Q: A tyrosine near the start of the target chain sits on a strand that the binder lies against. The target is arsenate reductase from Actinomycetota, and the binder is a 93-residue minibinder.

Target: MDYVAVNYRKEPPDEATLRDILGKLEDEPTALVRRDALFKKLELTDADVSTVDQIVETILANKMIMQRPVVVVGDTAIIGRPKERIRELLGG

Starting binder: SESEAGYKALLAEARRLAEKKKGRPLTPEELEDLEDLVDIAYLITGGEGVSPEDLADQNLESFLKIAEAMPEKLKSVPDVTIIVFDWTFYFRN

Predicted structure:
Amino acid sequence: MDYVAVNYRKEPPDEATLRDILGKLEDEPTALVRRDALFKKLELTDADVSTVDQIVETILANKMIMQRPVVVVGDTAIIGRPKERIRELLGG
Amino acid sequence: SESEAGYKALLAEARRLAEKKKGRPLTPEELEDLEDLVDIAYLITGGEGVSPEDLADQNLESFLKIAEAMPEKLKSVPDVTIIVFDWTFYFRN
């Protein structure tokens, strides 16, 4: 099995990658925006990140706001919270 | 839970080593990122062959062990992507 490891801070997901993840995500798209101290600092509300376009724009502008972990297998993507979701997807 | 004690021990040691290396406590964000990394590594490998030093350093060798431990059913899927901590891993069969 080959693999490529990319430093997220240096090479965050581009628009095409974000849209691909959002198209596969089993969660509501808005869940990809992390509701943390950065979200509050930016004075964002749920209405600001309700559409795919808004979510993509927000993450491209603020890479650290993206929710992690994210696991993509084939046509399915999940946010690994709670961690049991990762086990279910990976076959554990 | 059956794995919880092993997970907690691995996390506690990885955190201790990371804080020793940084010379300060981890921020809440750093701790959450480390927890995510340890969760994924432990979940995939069951804690076997995963070094707390490698997790604390974000060492690529720990992630190679993750790739080797991938479940057999995933070896038939062409691509697996894992985004965790400061890293994105693209696994190709």

How do they fit together?

A: Every structure and outcome here is computed, and none is confirmed by experiment. That tyrosine is target Tyr3. Two binder strands pair with the target's strands, while a binder helix lies across target Pro69, Lys83 and Ile86. Each mutant is compared with the parent, meaning the best design so far.

Q: Is binding predicted to suffer from swapping binder Tyr90 to Trp?

A: Yes, it is predicted to suffer, so the parent stays. Tyr90 pairs its backbone with target Val4 and rests against Val4 and Val6. The mutant cannot be placed reliably on the target, so a poor fit for the larger ring is only an inference.

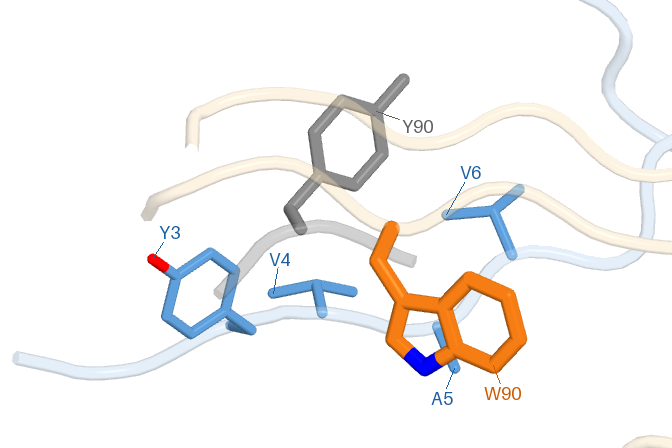
Binder Tyr90 to Trp near target Val4 and Val6, with the old side chain gray, the new one orange and target residues blue. In every panel, a dashed line is a polar contact in that particular model; the text follows the consensus of the predictions, so the two can differ.

Q: Is the mutant with Asp39 to Tyr and Phe85 to Gly a stronger or weaker binder?

A: Far stronger in the prediction, and it becomes the parent. Asp39 forms a salt bridge with target Lys83, whereas Tyr39 lies along target Lys83 and Glu84 and hydrogen-bonds to Arg87. Phe85 only grazes the target, while Gly85 makes a backbone hydrogen bond to target Arg68. The tyrosine may cover the helix better and glycine may ease the turn between strands, but neither swap can take sole credit.

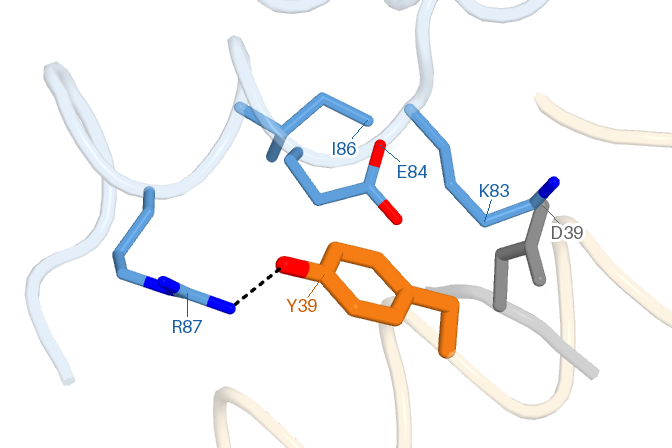
Binder Asp39 to Tyr beside target Lys83, Glu84, Ile86 and Arg87.

Q: Is Asp86 to Asn expected to increase affinity?

A: No change is expected, and the parent stays. The backbone bond to target Tyr8 survives, and the salt bridge with target Arg9 becomes a hydrogen bond. A neutral polar group seems sufficient here.

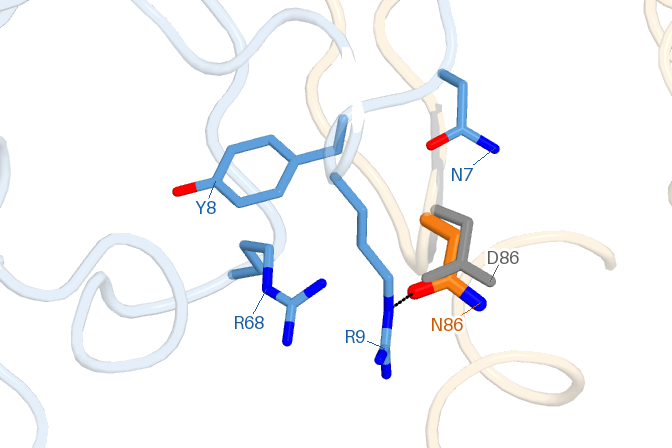
Binder Asp86 to Asn near target Tyr8, Arg9 and Arg68.

Q: Do Lys73 to Gln and Thr81 to Glu impair binding?

A: Yes, predicted binding is impaired, and both are dropped. Binder position 73 loses a faint touch on target Leu90, while Glu81 keeps threonine's backbone pairing and packing with target Val72. Those contacts hardly explain the loss, though a charge may suit this greasy strand poorly.

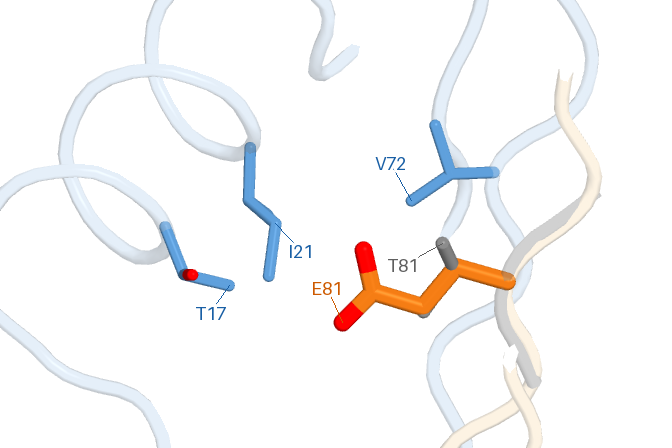
Binder Thr81 to Glu with target Thr17, Ile21 and Val72.

Q: With Asp36 to Phe and Ile40 to Pro, is the mutant stronger or weaker than the parent?

A: Far weaker, as modelled, so it is set aside. Phe36 lies against target Pro69, Arg81 and Lys83 but gives up aspartate's salt bridge to Arg81. Ile40 nestles against target Pro69 and Ile86, whereas proline scarcely reaches Ile86. Proline also lacks the backbone hydrogen a helix needs, so either swap could be costly.

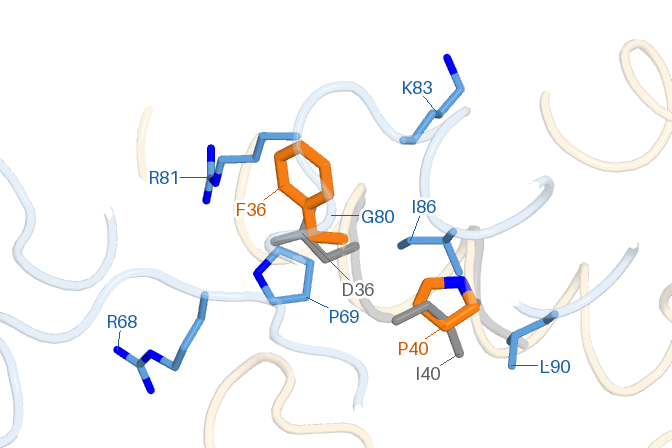
Binder Asp36 to Phe and Ile40 to Pro near target Pro69, Arg81, Lys83 and Ile86.

Q: Should Leu60 to Val with Tyr90 to Met raise affinity?

A: No change is expected, and neither is kept. Val60 gains contact with target Tyr3, and Met90 adds packing on target Val4 while preserving the backbone bond. Extra contacts do not always make a better design.

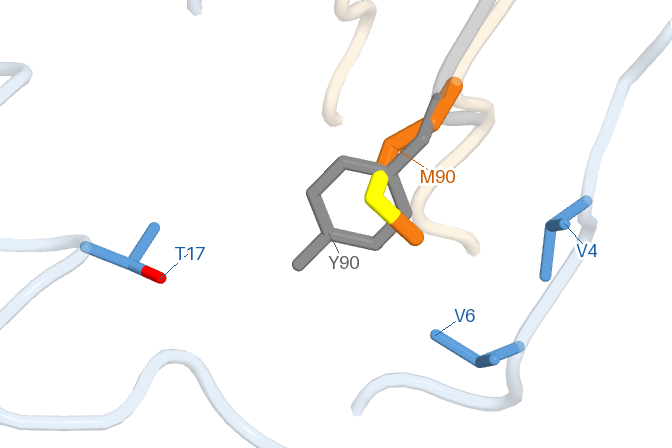
Binder Tyr90 to Met with target Val4, Val6 and Thr17.

Q: Is binding impaired by Ile83 to Met?

A: No, it is predicted to be preserved, and the parent keeps isoleucine. Both residues pair with target Val70 and touch target Tyr8 and Met66, with methionine trading target Arg68 for Pro13. This pocket apparently accepts either hydrophobic shape.

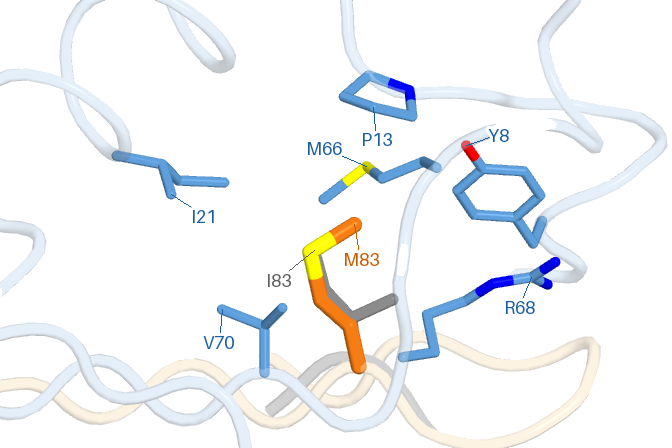
Binder Ile83 to Met among target Tyr8, Pro13, Met66, Arg68 and Val70.

Q: Do Leu64 to Gly and Ile82 to Glu make a stronger or weaker binder?

A: A far weaker one is predicted, and both are rejected. In the parent, Leu64 contacts target Tyr3 and Ile82 contacts target Val71. The mutant has no dependable placement. Plausibly, glycine removes packing and loosens its helix, while glutamate puts a charge against a nonpolar surface.

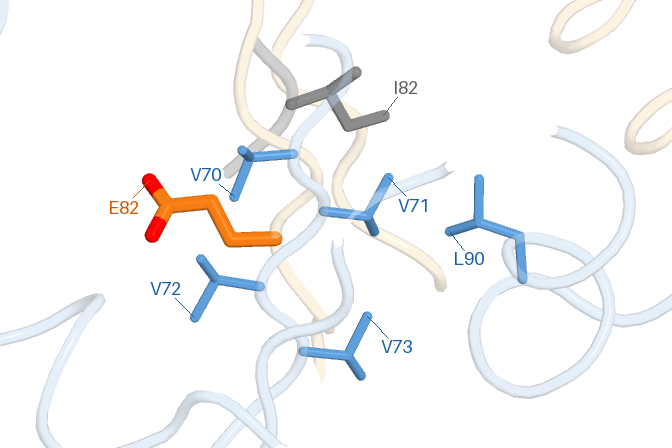
Binder Ile82 to Glu, overlaid on the parent's pose, near target Val71, Val73 and Leu90.

Q: Are Glu29 to Asp and Gly85 to Ala expected to increase affinity?

A: No, it is expected to hold level, so the parent stands. Binder position 29 only skims the target either way. Ala85 retains the backbone bond to target Arg68, suggesting that glycine is not essential.

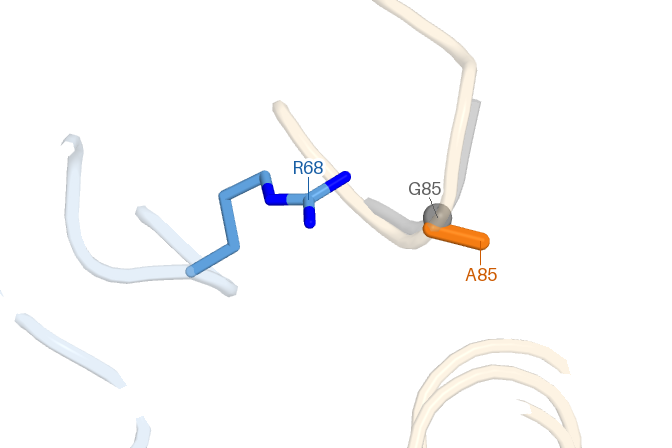
Binder Gly85 to Ala beside target Arg68.

Q: Does binding suffer with Gly85 to Gln and Tyr90 to Ile?

A: Yes, the prediction is weaker, and neither carries forward. The backbone bonds to target Arg68 and Val4 both persist, so the contacts reveal neither the cause nor the swap responsible.

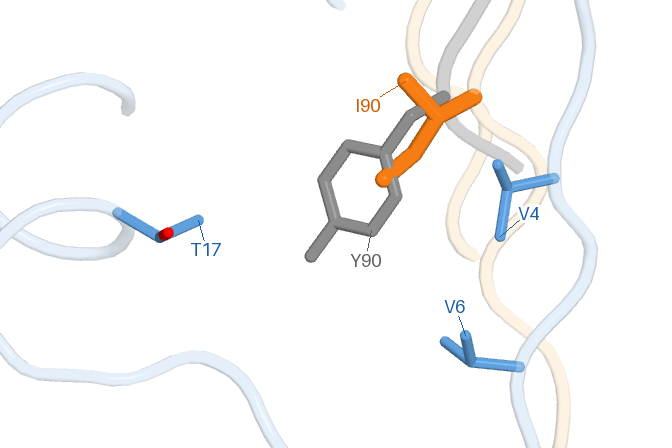
Binder Tyr90 to Ile with target Val4, Val6 and Thr17.

Q: Is the Leu43 to Ala, Thr81 to Ser mutant stronger or weaker?

A: Neither; it is modelled about on par with the parent, which stays. Leu43 spans target Ile86, Arg87, Leu90 and the chain's end, while alanine just brushes Arg87. Ser81 keeps the contacts with target Val72. A new salt bridge from binder Asp36 to target Lys83 may help offset the lost packing.

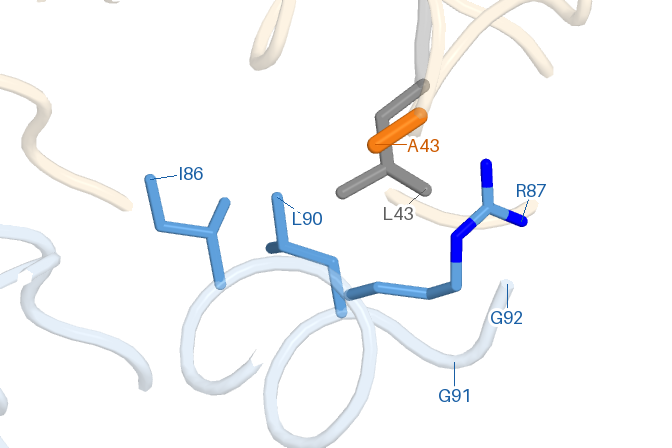
Binder Leu43 to Ala near target Ile86, Arg87 and Leu90.

Q: Is higher affinity expected from Thr88 to Val with Tyr90 to Lys?

A: No change is expected, so the parent remains. Both positions keep their backbone bonds, to target Val6 and Val4 respectively, and Val88 adds packing against target Val6 and Tyr8. Strand pairing uses the backbone, which may explain why it tolerates these side chains.

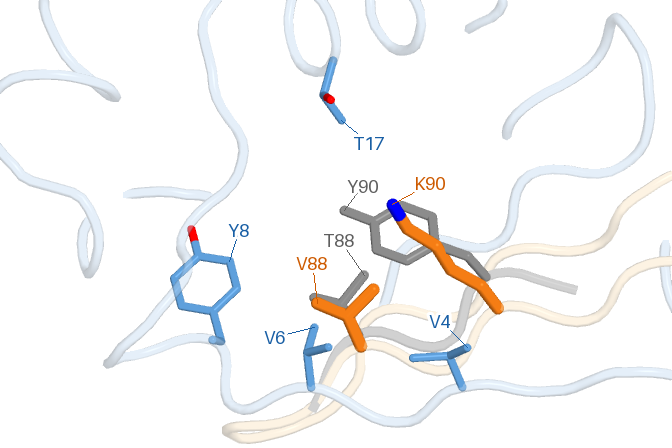
Binder Thr88 to Val and Tyr90 to Lys near target Val4, Val6 and Tyr8.

Q: Is binding impaired by Tyr90 to Arg?

A: No, computed binding is preserved, though the swap is not adopted. Arginine pairs with target Val4 just as tyrosine does, so the aromatic ring appears dispensable.

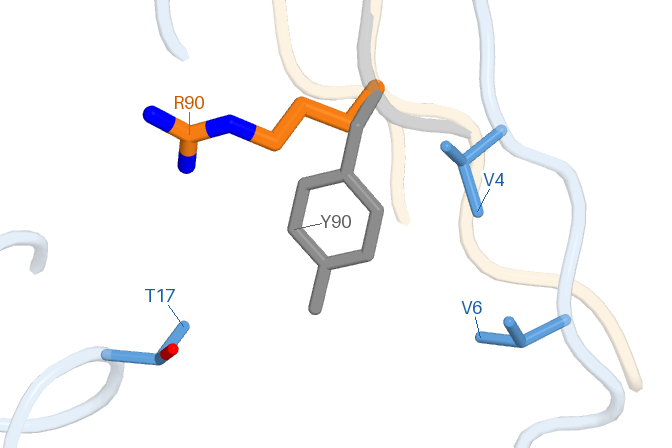
Binder Tyr90 to Arg with target Val4, Val6 and Thr17.

Q: Do Asp79 to Trp and Val84 to Phe leave the binder stronger or weaker?

A: Weaker, by prediction, and both are discarded. Trp79 loses aspartate's backbone bond to target Gly74 and makes only glancing contact. Phe84 still touches target Pro69, but binder Ile40 no longer does. The lost bond or crowding by the ring could be responsible.

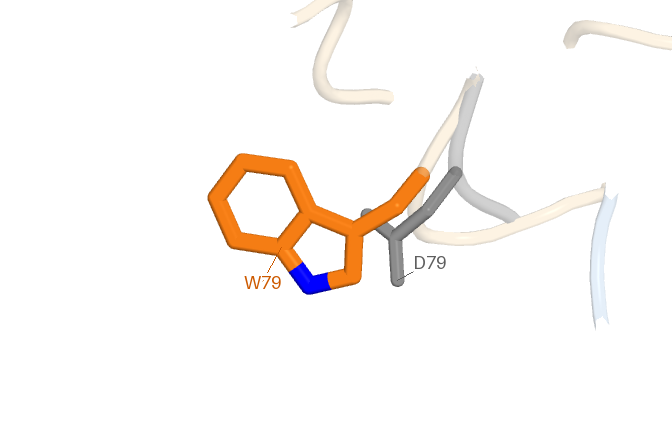
Binder Asp79 to Trp, with no target residue close enough to be drawn.

Q: Are Glu2 to Phe and Val77 to Phe expected to increase affinity?

A: Yes, an increase is expected, and this mutant becomes the parent. Glu2 has no lasting target contact, whereas Phe2 lies against target Arg87. Binder position 77 shifts from target Val73 to Leu90, and binder Pro78 takes up Val73. Aromatic rings suit both arginine's flat face and leucine's nonpolar surface, so either swap may contribute.

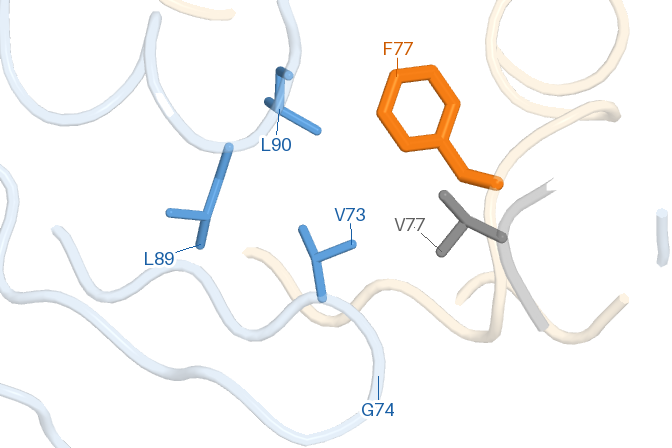
Binder Val77 to Phe near target Val73, Gly74, Leu89 and Leu90.

Q: Does Tyr90 to Lys alone impair this parent's binding?

A: No, it is preserved in the prediction, and tyrosine stays. The backbone bond to target Val4 remains, supporting the idea that this position accepts a long, flexible side chain.

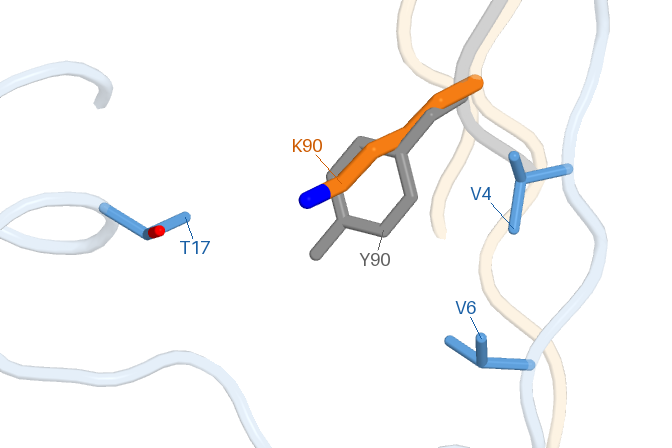
Binder Tyr90 to Lys with target Val4, Val6 and Thr17.

Q: Is the Pro71 to Ser mutant stronger or weaker than the parent?

A: Stronger, as modelled, and the swap is kept. Both residues touch target Tyr3, but with serine present, binder Glu68 also packs against that tyrosine and hydrogen-bonds to it. Binder Trp87 regains target Ala5, while binder Asp36 loses a salt bridge to target Lys83. Removing proline may let the helix settle better. The Glu68 contacts alone are an unlikely explanation, since they also appear in the Val88, Lys90 mutant without benefit.

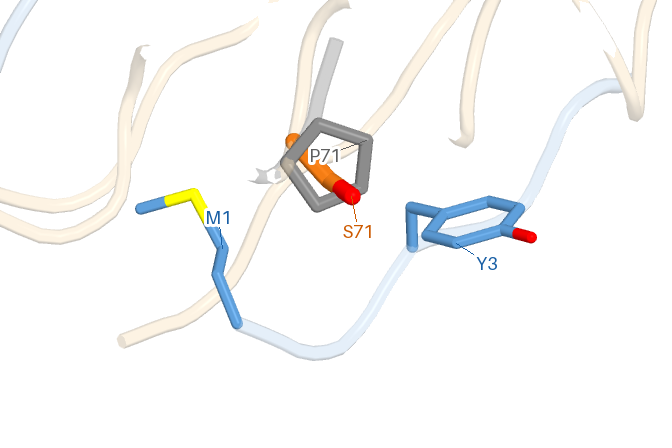
Binder Pro71 to Ser beside target Met1 and Tyr3.

Q: Which design is best overall?

A: The one carrying Glu2 to Phe, Asp39 to Tyr, Pro71 to Ser, Val77 to Phe and Phe85 to Gly. It is predicted to bind far better than the start, with a confidently modelled interface.

Final binder: SFSEAGYKALLAEARRLAEKKKGRPLTPEELEDLEDLVYIAYLITGGEGVSPEDLADQNLESFLKIAEAMSEKLKSFPDVTIIVGDWTFYFRN

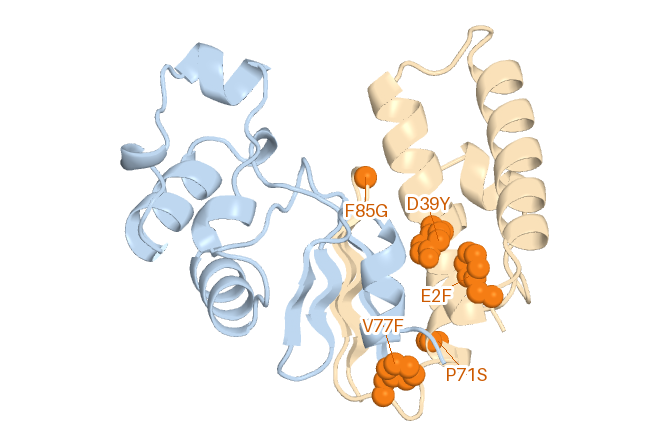
The whole final complex, with the target pale blue, the binder pale orange and side chains that differ from the start as orange spheres.

Q: What does this target want from a binder?

A: The predictions favor backbone pairing from binder positions 79, 81 and 83 to target Gly74, Val72 and Val70, and from binder 86, 88, 90 and 92 to target Tyr8, Val6, Val4 and Asp2. Around that frame, the favored binder has hydrophobic side chains at 40, 82 and 83, an acid at 36 facing target Arg81, and serine rather than proline at 71 beside target Tyr3. It also has aromatics at 2, 39 and 77 against the target's last helix, and a small residue at 85. Most of these preferences rest on paired swaps.

Binder position 90 accepts tyrosine, methionine, lysine or arginine, but the predictions disfavor tryptophan and possibly isoleucine. With the same caution about pairs, they argue against proline at binder position 40, glycine at 64, glutamate at 81 or 82, and bulky rings at 79 or 84.